# A minibinder for a bacterial tyrosine phosphatase domain protein

The target is a protein from Gammaproteobacteria that contains a tyrosine-specific phosphatase domain. The site comprises its largely hydrophobic N-terminal helix and nearby loops.

Target sequence: MVKRLLSLCYRALLQCIRLDKNYFLDGKTHNANETQPQFQDLSVYKVYHPDFKQLKLYGGQYPGAWNKIEPCYKIKELANLGITTSICLMEEQELQFFLPYQEEMTKNNPAFKWIHYPIVDMLVPTKALMVEILNNIDELIAAKEKIYVHCFGGHGRTGTVIGCWLKRHGFKNQEIYLKLAYWREKTLFGQTSSPQGAEQFAMINNWQKGE

The starting binder has 68 residues: SSDEDEELSDFTQKKIKALLGLIMEFGLIEWSPEQIEKVEDLKEKLQNAKTRKEALKYAEKIGKVIDS

Structure prediction before any mutation:
Amino acid sequence: MVKRLLSLCYRALLQCIRLDKNYFLDGKTHNANETQPQFQDLSVYKVYHPDFKQLKLYGGQYPGAWNKIEPCYKIKELANLGITTSICLMEEQELQFFLPYQEEMTKNNPAFKWIHYPIVDMLVPTKALMVEILNNIDELIAAKEKIYVHCFGGHGRTGTVIGCWLKRHGFKNQEIYLKLAYWREKTLFGQTSSPQGAEQFAMINNWQKGE
Amino acid sequence: SSDEDEELSDFTQKKIKALLGLIMEFGLIEWSPEQIEKVEDLKEKLQNAKTRKEALKYAEKIGKVIDS
């Protein structure tokens, strides 16, 4: 796992240096009204949907510290964004390597909720579990919650959940992948596809409106 | 100057800093003390690089440690 994460970060490092200014979709205005949060670690993006004008749904990276040395600013930035609920998609064995963030979030907001739906890295949940996740997201939206959906890198499992949510609410396949690319453009791993695995693409592609 | 001598954008420099932070966090677990010291030196040089040419030079040296 650690070697794969090193390789991912290194490839992203090379790409950002080689492409520099040529990496951005400069001059395009069709998403100009879909502003993105500017976190110091480039870890978070906001989801937009034309039928949900007050939507506060975010995707991104694991917000806690890796090596037990924690810069509190990551958690404070999420609290300042007003996140009231996080949905963690990481497996228990992944979480053991990270400093938990739930206590610090609760310190900033006593009503903060942590919800755990473990999904195997690079894979998909069962259809029944995805339905449950999407139902919970819709319930939280109806309650006007500000929702942060995350895995480790914020693009594989997170992209699958957000992709299926967008399909449920009427987006078509091409729209989803273009929107995810645009919203994530300035994130740390914005050059990496979202989602990542063939099964993840298949789950989004086959998800039906209303499902 | 050439494309390689152009200054990196402010946003690319911010990305470099964030990615190097993650690389060091994972390297503290994976690498020997000698490798950690080498990559910390390369990290400082890369973060201070102003041109694409300089940044690639140090990034490629970091890659040799990752691949070793």

Every structure here is a model, and every verdict on binding comes from a computed assessment of the interface, not a measurement. Each candidate is built from, and compared with, the working design, meaning the best so far. Residues belong to the binder unless marked as the target's.

## The faces of helices 1 and 3

Problem: What does E25→Q do by removing a charge from helix 1?

Solution: Predicted affinity stays about the same. Glutamate rests against target W66, and glutamine keeps that contact while hydrogen bonding to the tryptophan's backbone. The extra bond brings no evident advantage, so E25 stays.

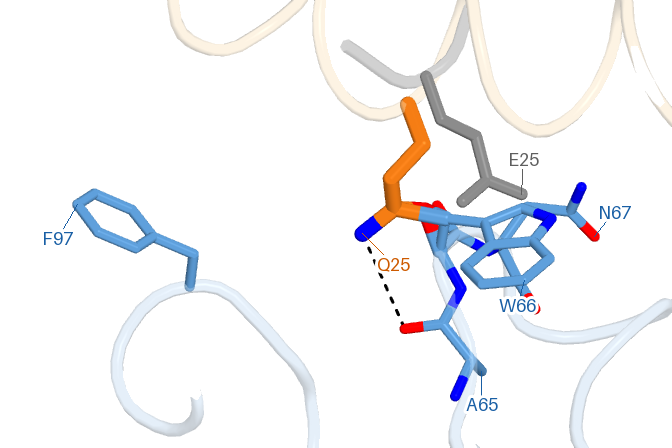
E25→Q near target W66 and N67, with the old side chain gray, the new one orange and target residues blue. These views use one predicted model apiece and draw its polar contacts as dashes; some don't hold up in repeat predictions, and the text doesn't count them.

Problem: How does F11→A fare near the start of helix 1?

Solution: The modelled complex is about as stable as before. Phenylalanine lies against target F24, L42 and K186, whereas alanine makes no lasting contact. New packing by K15 and A18 may compensate, and the ring appears dispensable. The edit is not kept.

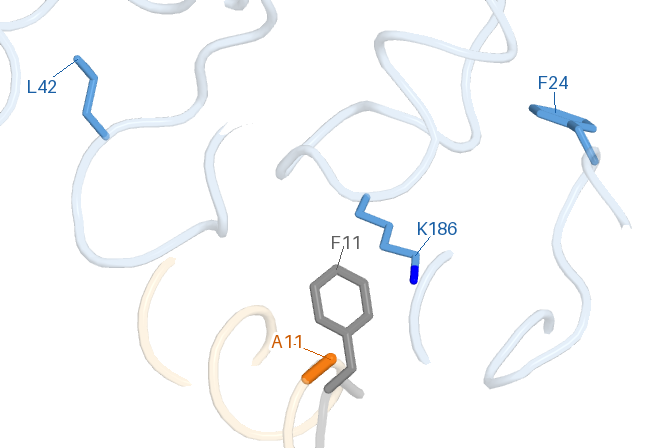
F11→A with target F24, L42 and K186.

Problem: What follows from A55→G in helix 3?

Solution: Little change in affinity is expected. Alanine's methyl group meets target I17, which glycine only grazes. That contact probably contributes little, and the working design is unchanged.

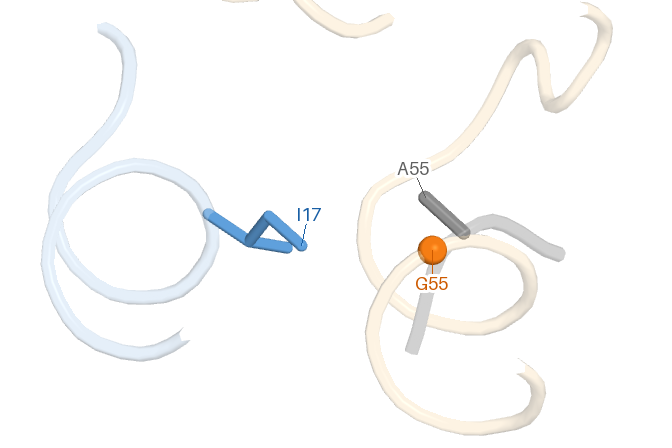
A55→G beside target I17.

Problem: What happens when F26→K puts a charge late in helix 1?

Solution: This edit is predicted to destabilize the complex severely. Phenylalanine nestles among target L5, L6, C9, W66 and F152, but the lysine candidate cannot be placed reliably. Burying a charge among these nonpolar groups would likely be costly. F26 stays.

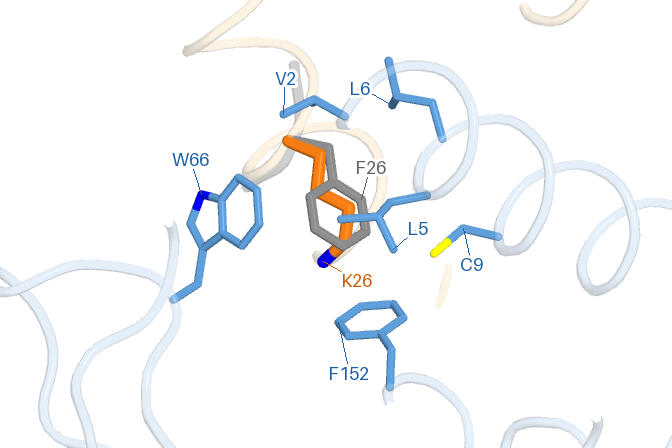
F26→K among target L5, L6, C9, W66 and F152.

Problem: What does L19→A do in the middle of helix 1?

Solution: It is expected to reduce affinity sharply. Leucine spans target A12 and L13 on the helix and L188 and F189 on a loop, while alanine reaches only L13. The binder seems to need a substantial hydrophobic side chain between these elements, and leucine is retained.

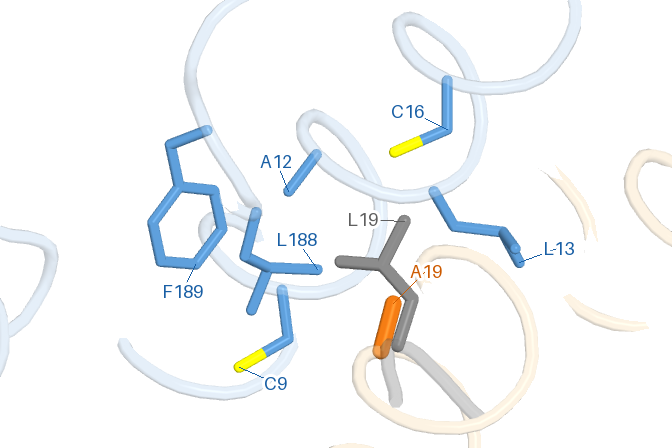
L19→A with target A12, L13, L188 and F189.

Problem: How does R52→D, a charge reversal in helix 3, affect the complex?

Solution: Computed stability hardly moves. Arginine leans on target I17 and hydrogen bonds to its backbone, while the shorter aspartate scarcely reaches it. These interactions appear optional, perhaps because water can satisfy that backbone instead. The edit is set aside.

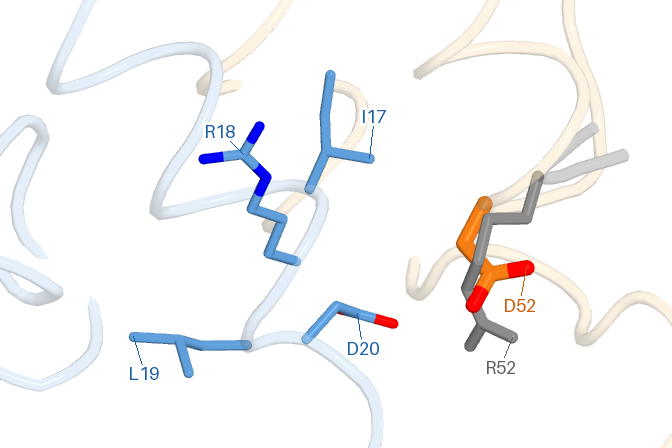
R52→D near target I17, R18 and D20.

Problem: What comes of shortening a helix 1 side chain with I23→V?

Solution: The prediction is essentially unchanged. Valine preserves isoleucine's contacts with target L6 and C9 and adds target Y10, although S9 loses its hydrogen bonds to target D20. Either branched hydrophobic residue seems to suit this surface. I23 remains.

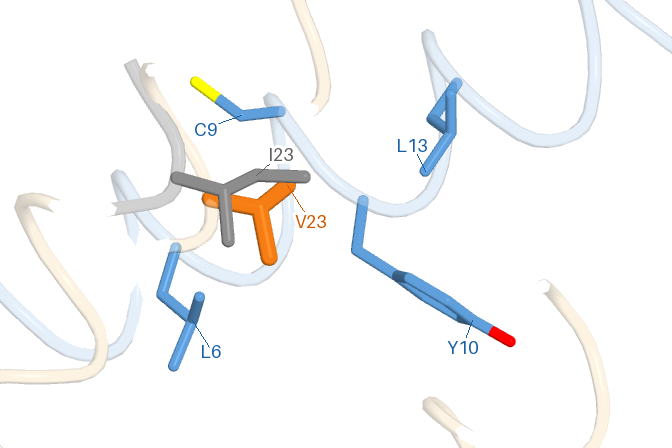
I23→V with target L6, C9, Y10 and L13.

## The N-terminal loop

Problem: What does L8→A do in the loop leading into helix 1?

Solution: A large loss of affinity is predicted. Leucine sits against target D20, but alanine has no persistent partner, and neighbouring S9 loses its hold on target D20 and K21. Leucine may help position the loop. Yet S9 also loses its hydrogen bonds with I23→V at no evident cost, so the contacts explain this only partly. L8 stays.

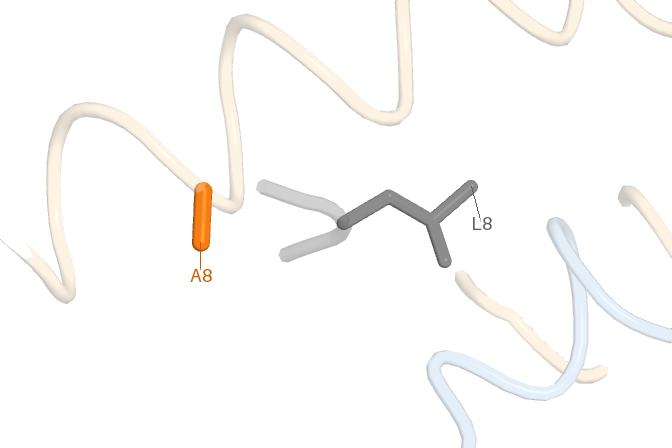
L8→A, with the old binder laid onto the new pose and no target residue close enough to draw.

Problem: How does L8→Q, with its longer, polar side chain, compare with the working design?

Solution: It too is predicted to destabilize the complex greatly. No trustworthy pose emerges to show what replaces leucine's contact with target D20. Taken with alanine, this suggests a need for both bulk and hydrophobicity. Glutamine is dropped.

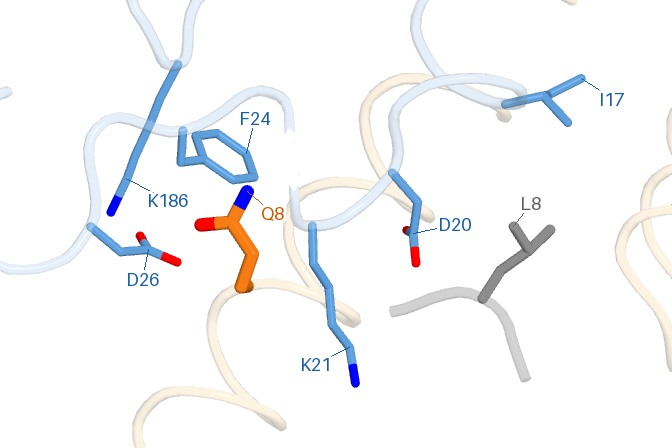
L8→Q laid onto the earlier design's pose, near target D20, K21, F24 and K186.

## Around target I17 and L188

Problem: What does the added bulk of A55→I do in helix 3?

Solution: Expected affinity remains level. Isoleucine touches target I17 just as alanine does, while R52 stops packing there. With glycine also tolerated, size seems to matter little at this position. The working design keeps alanine.

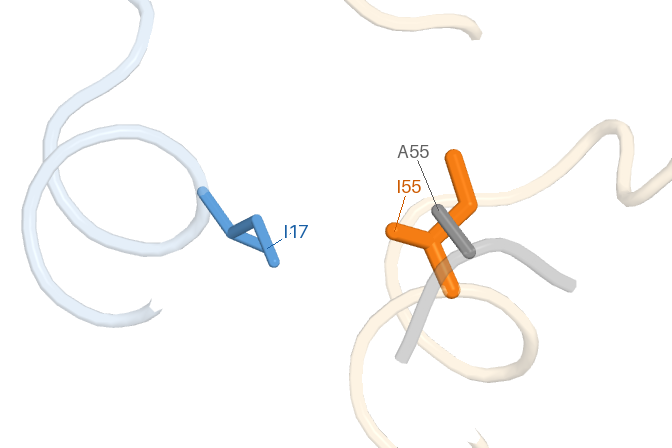
A55→I beside target I17.

Problem: What is the effect of L19→S, which places a hydroxyl in helix 1?

Solution: Predicted affinity falls steeply. Leucine's packing against target A12, L13, L188 and F189 gives way to a model too uncertain to interpret. Serine, like alanine, is probably too small for the space, and its polarity suits it poorly. L19 is retained.

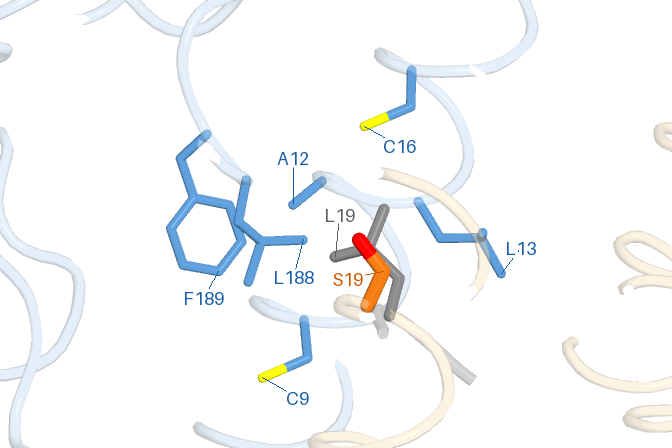
L19→S with target A12, L13, L188 and F189.

Problem: What happens when A18→P introduces proline into helix 1?

Solution: The complex is predicted to be about equally stable. Alanine only brushes target D41 and L188, whereas proline settles against L188. Better packing may offset proline's usual strain on a helix. The edit is not carried forward.

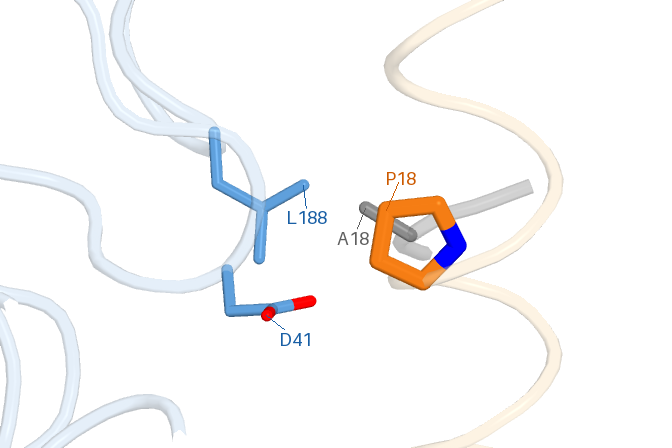
A18→P near target D41 and L188.

Problem: What does an aromatic ring do in helix 3, with L56→F?

Solution: It makes no clear difference to modelled affinity. Leucine contacts target I17, and phenylalanine extends to target L14 and R18 as well. Covering more of this flank apparently earns little, so L56 stays.

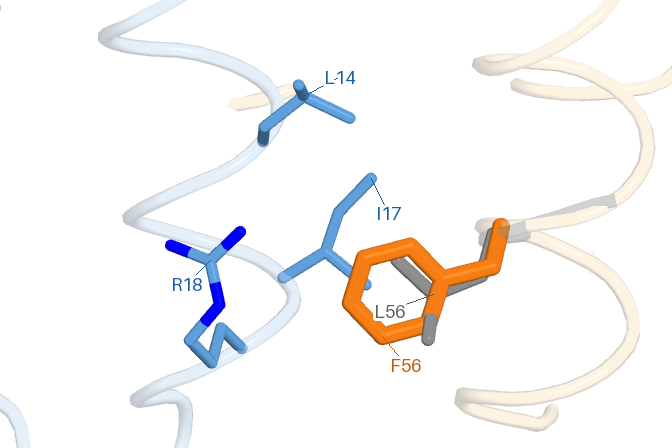
L56→F with target L14, I17 and R18.

## The first half of helix 1

Problem: How does F11→L, an aliphatic replacement for the ring, fare?

Solution: This edit is predicted to stabilize the complex. Leucine keeps target K186 and exchanges target F24 and L42 for target Y23. Nearby, E6 forms a salt bridge with target K21, E7 makes a backbone hydrogen bond to that lysine, and K15 bonds to the backbone of target E185.

Leucine may let these neighbours settle while preserving packing that alanine lacks. The salt bridge alone is an unlikely explanation, since it also appears in candidates that show no gain. F11→L enters the working design.

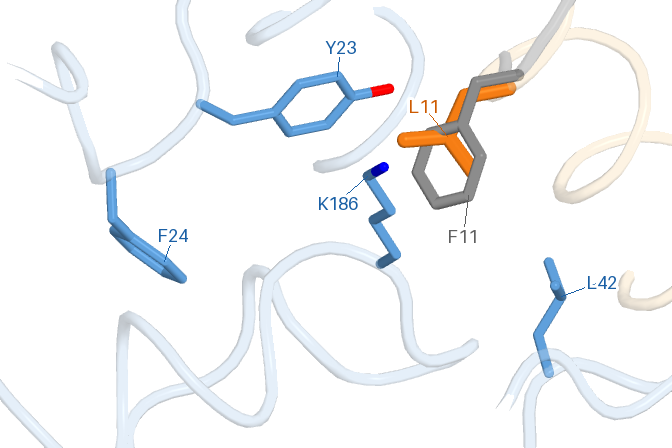
F11→L with target Y23, F24, L42 and K186.

Problem: With L11 in place, what does the longer side chain of A18→M do?

Solution: It is expected to enhance affinity. Alanine now contacts target L188, while methionine also reaches target D41 and L42, and K14 gains a hydrogen bond to the backbone of target Q40. More nonpolar bulk plausibly fills the gap between these target loops. The working design now carries F11→L + A18→M.

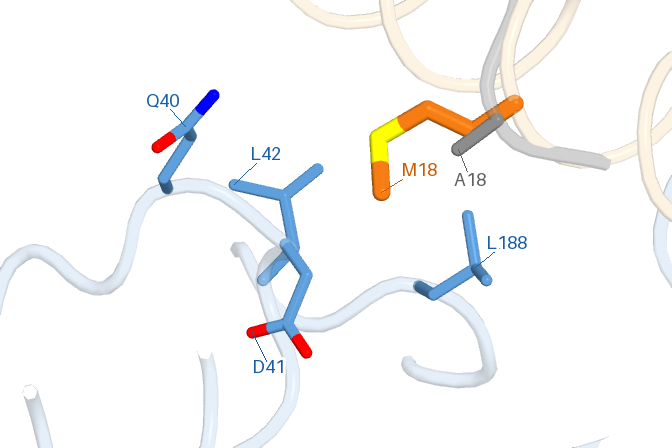
A18→M with target Q40, D41, L42 and L188.

Problem: What changes when M18→V makes that side chain short and branched?

Solution: Predicted affinity is much the same. Valine retains target D41 and L188 but gives up target L42, and K14 loses its bond to target Q40. Neither lost interaction therefore seems essential. Contact with both D41 and L188, which methionine and valine share and proline lacks, may matter more. M18 stays.

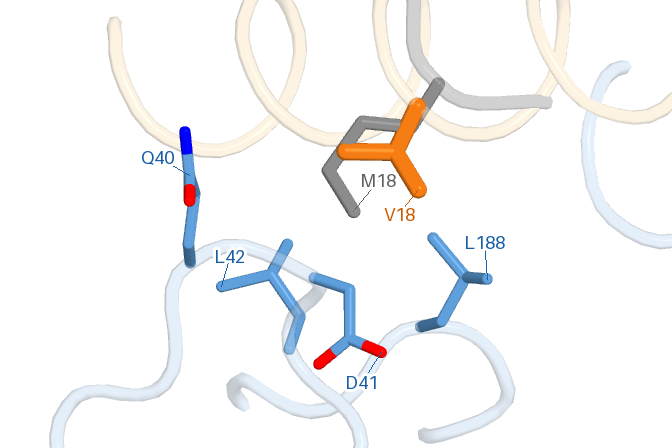
M18→V with target Q40, D41, L42 and L188.

## The whole interface

The best design carries F11→L + A18→M. Its modelled interface is confident, and it is predicted to bind far more strongly than the starting binder.

Final sequence: SSDEDEELSDLTQKKIKMLLGLIMEFGLIEWSPEQIEKVEDLKEKLQNAKTRKEALKYAEKIGKVIDS

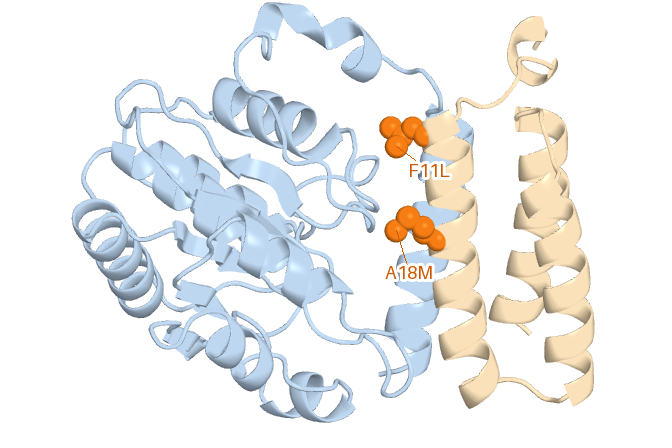
The final complex, with the target pale blue, the binder pale orange and the side chains that differ from the start as orange spheres.

The predictions favor a hydrophobic face on helix 1, anchored by L19 between target L13, L188 and F189, and by F26 against target L5, L6, C9 and F152. They also favor leucine at position 8, beside target D20. Small replacements at 8 or 19, polar ones at either, and lysine at 26 are the edits to avoid.

Around those anchors, the models prefer leucine at 11 against target K186, and methionine or valine at 18 against target D41 and L188. Position 23 accepts isoleucine or valine. Positions 25, 52, 55 and 56 tolerate the edits tried, but extra contacts or bulk there bring no predicted gain in affinity.